Engineer: The target is a Halobacterial output domain-containing protein, possibly just one domain of it: MDATRLNDALQAEFDSSAADRRVVVRQATDLADAGKPEADRGVALTVDDVVDHLQDAPDGADLVDRWNWWLGALDLAYGGYQQFTVQARADDPELDT
The binder is a 63-residue minibinder, and its starting design is: MSLEELIREKEENLARAEEIIAYYERMNRYGYGYYEGYKVSYRALERIIEELKEYIKELKAQL

Folding the sequences together gives this model.
Amino acid sequence: MDATRLNDALQAEFDSSAADRRVVVRQATDLADAGKPEADRGVALTVDDVVDHLQDAPDGADLVDRWNWWLGALDLAYGGYQQFTVQARADDPELDT
Amino acid sequence: MSLEELIREKEENLARAEEIIAYYERMNRYGYGYYEGYKVSYRALERIIEELKEYIKELKAQL
């Protein structure tokens, strides 16, 4: 999965901070590189697939909440997705870079 | 993993997802509303169930 393309798509589709995009892009690329979505779903994870699923979240949810919501559903169905959720939030000073 | 083992694994994934959706629908029908996690996951689980059904159908067509 192309990290730059994913960042640009997330920025275009969602109100989001650069810090939140960096964290979600990191987790999405790590997830895709693990090959787990391809094994579970029969298709490789793509930028368009991520964006499409994150749009299903309730209106007003921020980007990290959208990511964790979708990963939660994947974890309920398949198991093993909780390691790809985002736990740290924007009040961590190290996330400013 | 053999094709038969893969089909069995996906049927187990589907059964679990359907059980969770059925539980959520029952709670909502009786007016109990939200449970954390289940409410947020409901729409995503509906899509996952549809995708799993199609994937299982495609796999079984290869038998």
């Amino acid at each position: 999965m192309d990290a730059t393309r994913l960042n640009d798509a997330l920025q275009a589709e969602f109100d989001s901070s650069a810090a939140d995009r960096r964290v979600v892009v990191r987790q999405a690329t790590d997830l895709a590189d693990a090959g787990k979505p391809e094994a579970d779903r029969g298709v490789a994870l793509t930028v368009d697939d991520v964006v499409d699923h994150l749009q299903d979240a309730p209106d007003g949810a921020d980007l990290v909440d959208r990511w964790n919501w979708w990963l939660g559903a994947l974890d309920l169905a398949y198991g093993g997705y909780q390691q790809f959720t985002v736990q740290a939030r924007a009040d961590d000073p190290e996330l400013d870079t | 993993m053999s094709l038969e083992e893969l089909i069995r694994e996906k049927e187990e994934n589907l059964a679990r997802a359907e059980e969770i959706i059925a539980y959520y629908e029952r709670m909502n029908r009786y007016g109990y509303g939200y449970y954390e996690g289940y409410k947020v996951s409901y729409r995503a689980l509906e899509r996952i169930i549809e995708e799993l059904k199609e994937y299982i159908k495609e796999l079984k067509a290869q038998l």
Where on the target does it sit?

Analyst: Mostly on helices. The target offers an oily patch (W69, A73, L74, L76, A77, Y78) beside charged residues: the acids D40, D52 and D56, plus R41 and H53. A57 and P58 sit in a loop at the edge. Two binder helices cover this, joined by a loop holding the binder's Y32. Every pose and every verdict here is a structure prediction model's opinion, not a laboratory measurement.

Engineer: Start with binder helix 1. Would K10E/R16L hurt how this binder sticks to the target?

Analyst: Yes, it's predicted to hurt, and badly. In the start, the binder's K10 pairs with the target's D40, through a salt bridge and a hydrogen bond to its backbone, while R16 hydrogen-bonds to the backbone of L76. The variant has no pose reliable enough to read. A likely factor is that glutamate puts a negative charge near acidic D40, though R16L changes too. The start remains the best design so far.

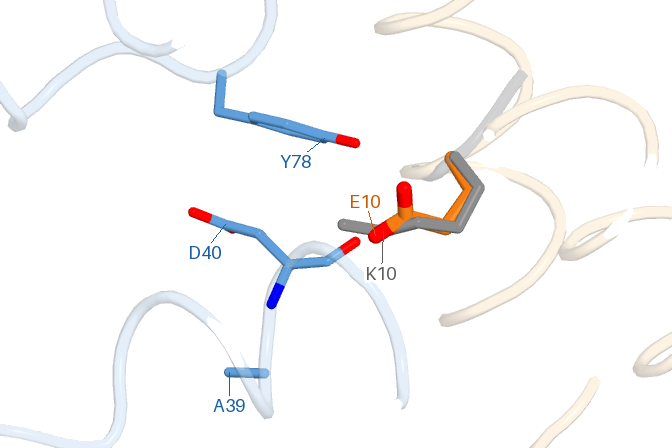
K10E laid onto the earlier design's pose, near target residues A39, D40 and Y78, with the old side chain gray, the new one orange and the target's residues blue. These views use one predicted model apiece and draw its polar contacts as dashes; the text follows the consensus of the predictions, so the two can differ.

Engineer: If you tried K10L/Y55F in the binder, what outcome for binding would you anticipate?

Analyst: A steep decline, by prediction. L10 gives up D40 and rests on the target's Y78 instead. On helix 2, F55 still covers R41 and G42, as Y55 did, and adds D40. Elsewhere, the binder's V40 loses W69. Leucine cannot replace lysine's charge, which may be part of the cost, but the mutations aren't separated. The start is kept.

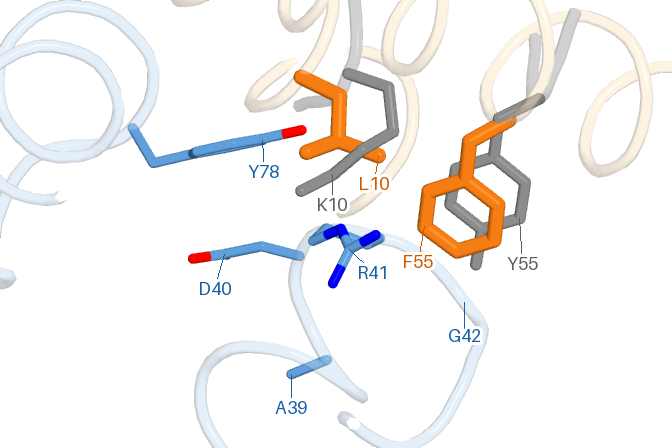
K10L and Y55F near target residues A39, D40, R41, G42 and Y78.

Engineer: Is the I20R/L52V variant a stronger binder than the best design so far?

Analyst: No, it's predicted to be weaker. The binder's I20 sits against the target's L76, and L52 against Y78. R20 and V52 keep those same neighbors, so the contact list doesn't explain the loss. Putting a charged side chain against an oily leucine is a plausible reason. The start still leads.

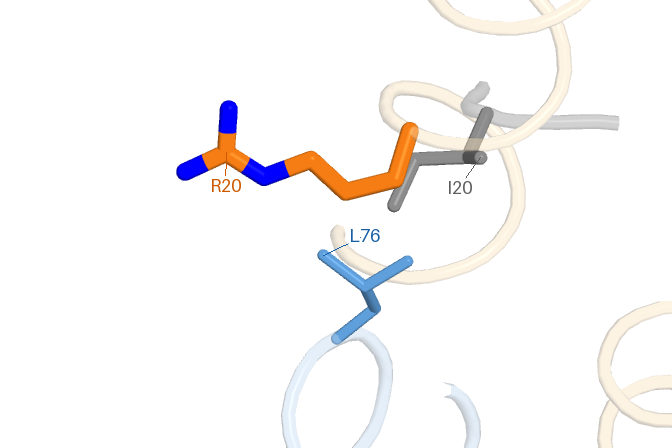
I20R beside target residue L76.

Engineer: Does S41Y/R47D on helix 2 make the binder stick better to the target?

Analyst: No, binding is predicted to get worse. Y41 reaches more of the target than S41 did, adding W69 and G72 to A73. But R47 had salt bridges to D52 and D56, and D47 leaves an acid facing D56. That repulsion probably outweighs what the tyrosine gains. Neither mutation is carried forward.

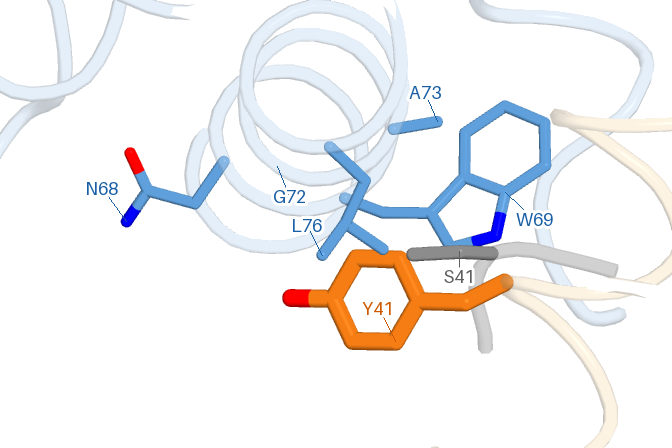
S41Y among target residues N68, W69, G72, A73 and L76.

Engineer: Claim: the A44S/Y55M variant and the best design so far bind the target about equally. True or false?

Analyst: False; the variant is predicted to bind worse. Position 44 has only slight contact with the target either way. M55 keeps R41 but drops G42, and V40 loses W69 again. Methionine lacks tyrosine's aromatic ring, which may matter beside R41, though the pairing leaves that open. The start stays in place.

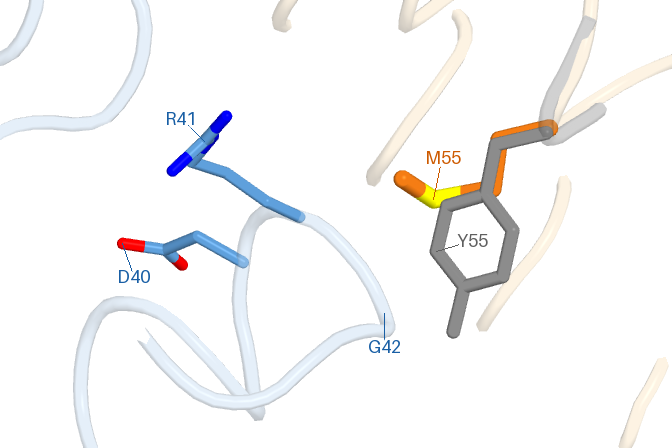
Y55M near target residues D40, R41 and G42.

Engineer: Does K10H/L45I reduce the binder's affinity for the target?

Analyst: Yes, modelled affinity decreases. H10 keeps the hydrogen bond to D40's backbone and touches Y78, but the salt bridge is gone. I45 moves from L76 to A73, and V40 loses W69. Histidine is a less dependable positive charge than lysine, which could contribute. The start is still the one to beat.

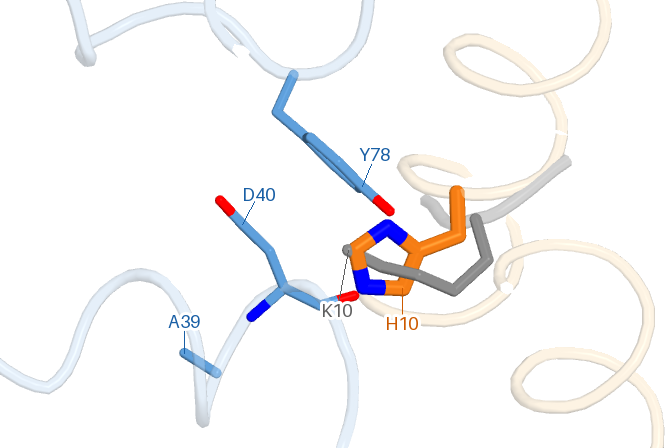
K10H near target residues A39, D40 and Y78.

Engineer: Would K10P/E51Q hurt how this binder sticks to the target?

Analyst: Yes, that is the prediction. P10 has no steady contact with the target. E51 had a salt bridge to the target's R41, whereas Q51 hydrogen-bonds to H53. The whole pose shifts, and new hydrogen bonds from R16 and Y32 don't rescue it. Both mutations remove a charge that had an opposite partner, a reasonable suspect. The start is retained.

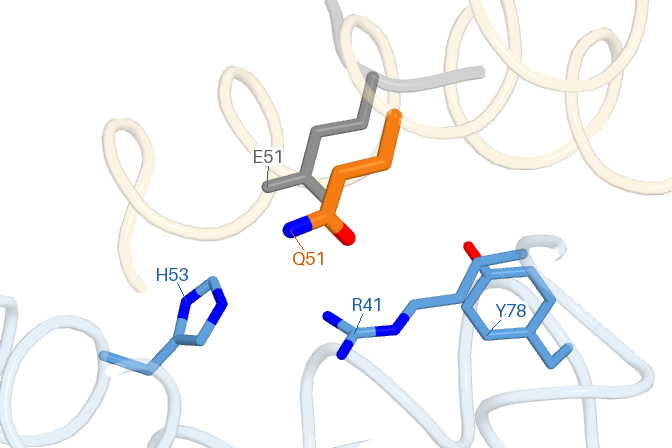
E51Q near target residues R41, H53 and Y78.

Engineer: If you tried I20M/L52G, what outcome for binding would you anticipate?

Analyst: A large decline, as modelled. M20 still rests on L76, but G52 has almost no contact with Y78. V40 also loses W69, and the binder's E36 ends up near D75, another acid. Glycine has no side chain to cover Y78, so the gap there is a likely contributor. The start holds.

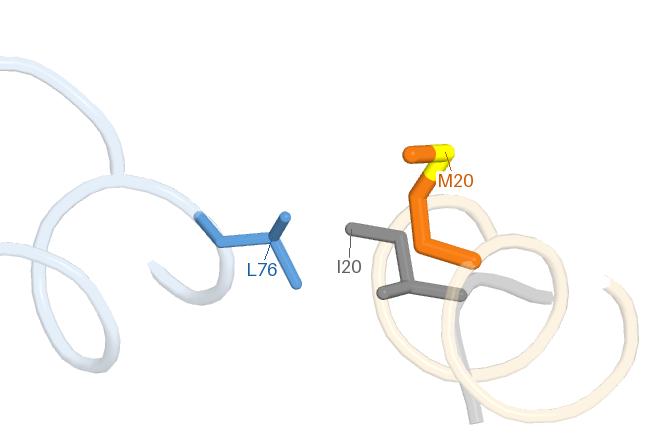
I20M beside target residue L76.

Engineer: Is the K10T/Y55S variant a stronger binder than the best design so far?

Analyst: No, it's expected to be much weaker. No trustworthy pose comes back, so there are no new contacts to interpret. What's at stake is K10's pairing with D40 and Y55's cover over R41 and G42. Both replacements are small and uncharged, so they probably can't fill those roles. The start carries on.

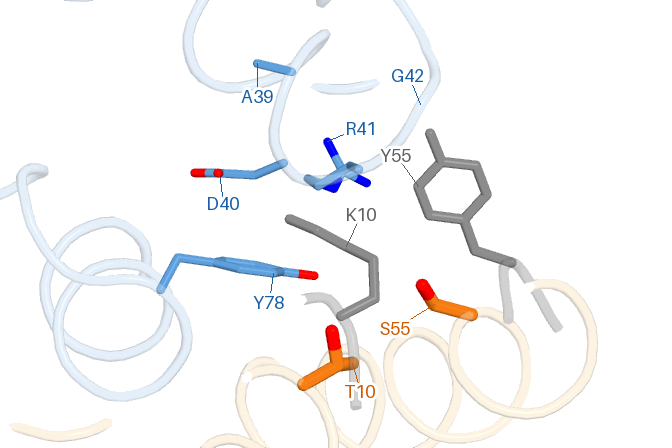
K10T and Y55S near target residues A39, D40, R41, G42 and Y78.

Engineer: Does R43E/E51I make the binder stick better to the target?

Analyst: No, binding is predicted to be far worse, again without a dependable pose. In the start, R43 lies against D56 and W69, and E51 pairs with R41. The swap sets an acid near D56 and leaves R41 without its partner, so charge is the probable problem. Which mutation costs more is unknown. The start is unchanged.

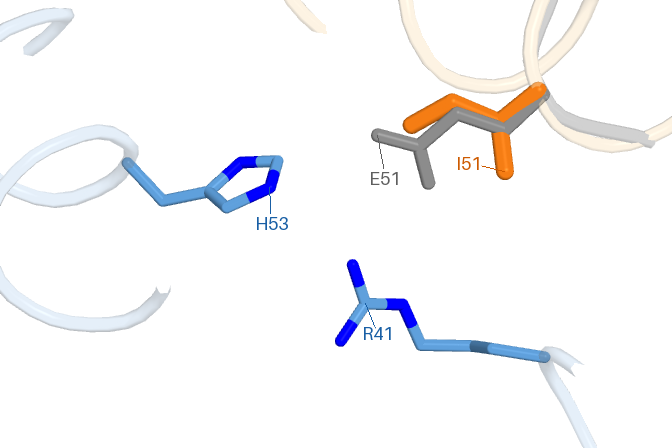
E51I laid onto the earlier design's pose, near target residues R41 and H53.

Engineer: Claim: the S41I/A44S variant and the best design so far bind the target about equally. True or false?

Analyst: False; the variant is predicted to bind better. I41 covers W69 as well as A73, where S41 reached only A73. V40 gives up its backbone hydrogen bond to W69 but gains A57 and P58. S44 still makes only slight contact. A larger oily side chain suits this patch, which likely helps, though A44S came along with it. Both mutations are carried forward.

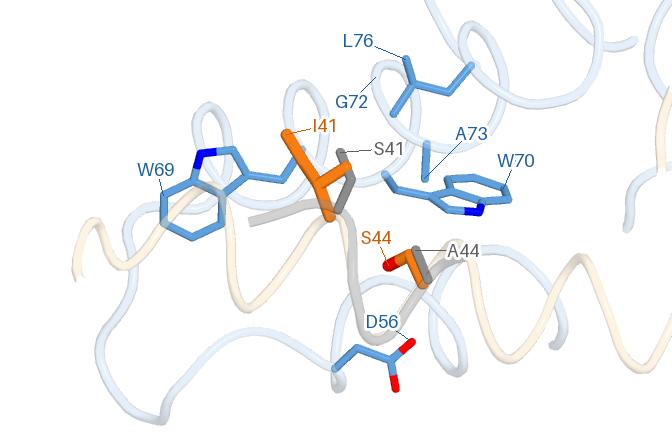
S41I and A44S among target residues D56, W69, W70, G72, A73 and L76.

Engineer: From that new best, does S44V/L52G reduce the binder's affinity for the target?

Analyst: Yes, computed affinity falls sharply. V44 does gain contact with W70 and A73. G52, however, all but loses Y78, and R47 no longer lies against D56. The missing side chain at 52 is the likelier culprit, but the pair can't be split. The best design so far keeps S44 and L52.

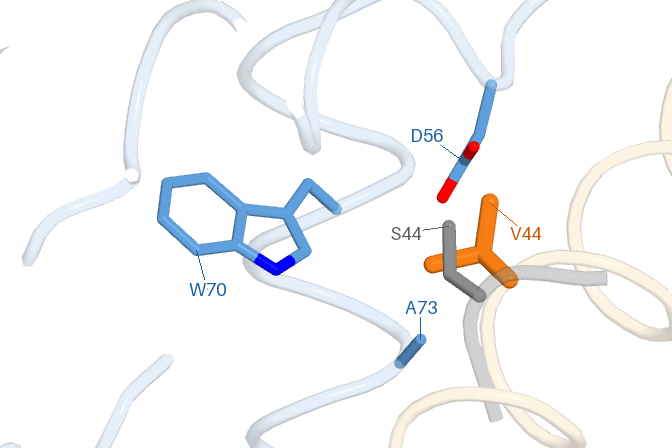
S44V near target residues D56, W70 and A73.

Engineer: Would R47Y/Y55R hurt how this binder sticks to the target?

Analyst: Yes, it's predicted to hurt. Y47 holds on to H53 but loses the salt bridges to D52 and D56. R55 still covers R41 and G42 and adds hydrogen bonds to the backbone of A39 and D40. Those don't make up the difference, perhaps because tyrosine can't supply arginine's charge at 47. The S41I/A44S design stands.

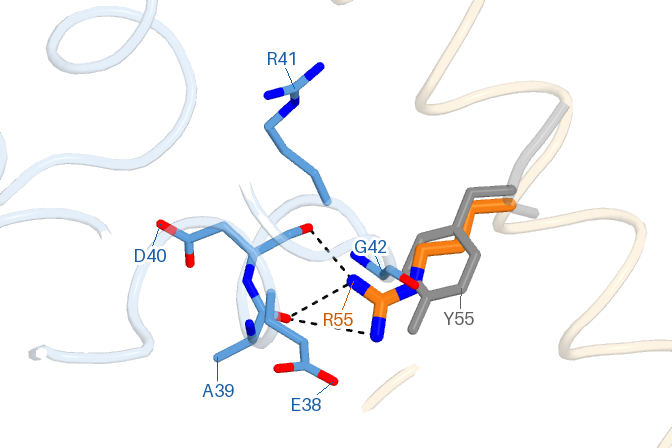
Y55R near target residues E38, A39, D40, R41 and G42.

Engineer: If you tried N13Q/Y38R, what outcome for binding would you anticipate?

Analyst: An improvement, by prediction. Yet the contacts don't explain it. N13 hydrogen-bonds to A77's backbone and touches Y78; Q13 keeps only Y78. Position 38 has no steady contact with the target before or after. The gain belongs to the pair, without a clear cause. Both mutations join S41I and A44S in the best design so far.

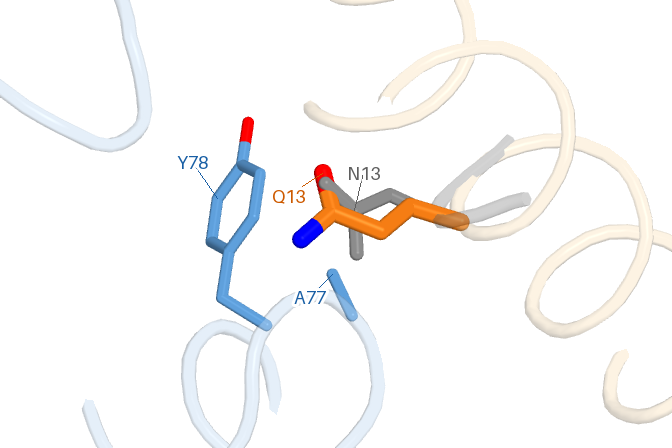
N13Q near target residues A77 and Y78.

Engineer: Is the I41A/E46Q variant a stronger binder than the best design so far?

Analyst: No, it's predicted to be much weaker. A41 only grazes D56 and W69, while position 46 has no steady contact either way. The pose shifts, and V40 loses A57, P58 and W69. Alanine is probably too small to fill the space isoleucine took. I41 and E46 stay.

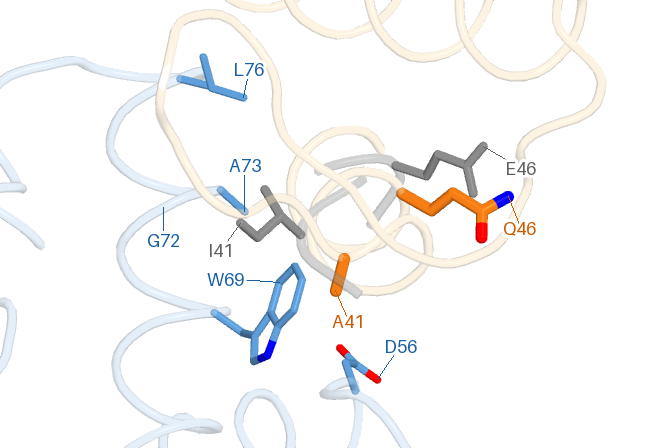
I41A and E46Q among target residues D56, W69, G72, A73 and L76.

Engineer: Does Y32E/I41A make the binder stick better to the target?

Analyst: No, binding is predicted to be far worse. A41 keeps W69 but loses A73. Position 32, in the loop, has no steady contact before or after. S44 loses a hydrogen bond to D56, and L45 loses L76 and A77. The shortened side chain at 41 is again a fair suspect, not a proven one. The best design so far is untouched.

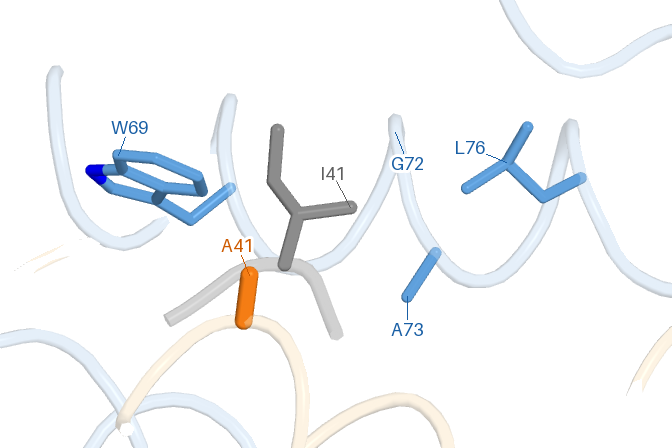
I41A among target residues W69, G72, A73 and L76.

Engineer: Claim: the L45D/L52F variant and the best design so far bind the target about equally. True or false?

Analyst: False; the variant is predicted to bind far worse, with no pose worth reading. L45 rests on L76 and A77, and L52 on Y78. An acid at 45 would face an oily surface, a probable penalty, while the effect of F52 alone is unknown. Both leucines remain.

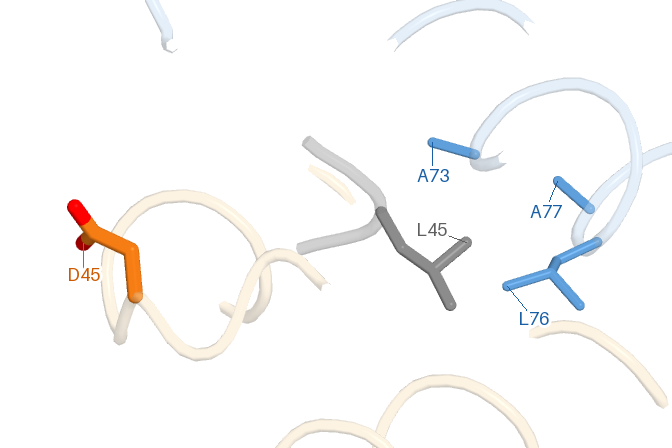
L45D laid onto the earlier design's pose, near target residues A73, L76 and A77.

Engineer: Does I20V/L52Y reduce the binder's affinity for the target?

Analyst: Yes, a large drop is predicted, and the model settles on no clear pose. I20 normally meets L76 and L52 meets Y78. Valine is only slightly smaller than isoleucine, so the bulkier tyrosine may be the greater disturbance, but that's a guess. I20 and L52 are kept.

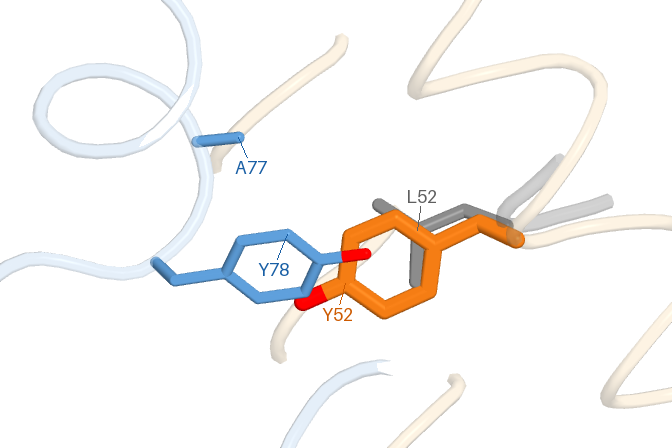
L52Y near target residues A77 and Y78.

Engineer: Would R43K/Y55R hurt how this binder sticks to the target?

Analyst: Yes, it's predicted to hurt. K43 gains contact with D56, including a hydrogen bond to its backbone, where R43 had nothing steady in this design. R55 keeps R41 but loses G42. Setting a positive side chain against R41 is a possible cost. The best design so far doesn't change.

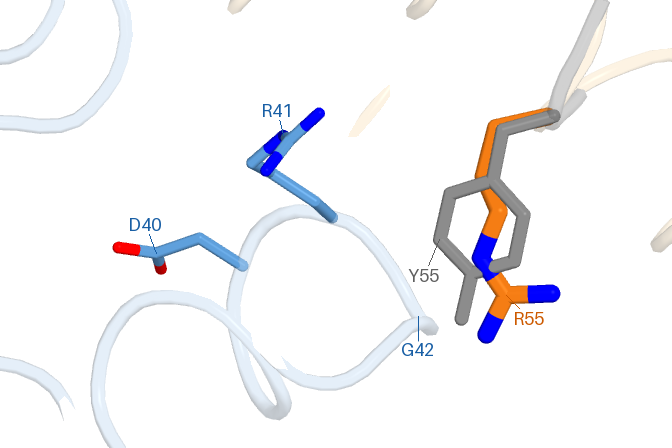
Y55R near target residues D40, R41 and G42.

Engineer: So which design finishes on top?

Analyst: The one carrying S41I, A44S, N13Q and Y38R, predicted to be far better than the start. Its sequence is: MSLEELIREKEEQLARAEEIIAYYERMNRYGYGYYEGRKVIYRSLERIIEELKEYIKELKAQL

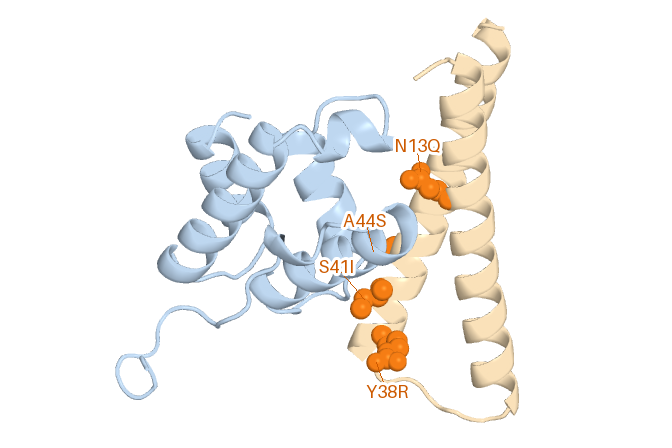
The whole final complex, with the target pale blue, the binder pale orange and the side chains that differ from the start shown as orange spheres.

Engineer: What does this target want from a binder?

Analyst: The predictions favor an oily strip on helix 2 against W69, A73, L76 and Y78. Position 41 wants a mid-sized oily side chain: isoleucine came with a gain, and alanine with two large losses. Leucine at 45 and 52 has no successful substitute here; acid at 45 and glycine at 52 look especially risky. I20 is best left alone too, though every change there came with one at 52.

Around that strip, charges should be matched. Keep a positive side chain at 10 for D40 and at 47 for D52 and D56, and a negative one at 51 for R41. Avoid acids facing the target's acids. Tyrosine is the safest choice at 55, since phenylalanine, methionine, serine and arginine all appeared in weaker variants.

Nearly all these mutations came in pairs, so each lesson is a lean, not a proof. The gain with N13Q/Y38R is a reminder that visible contacts don't explain everything.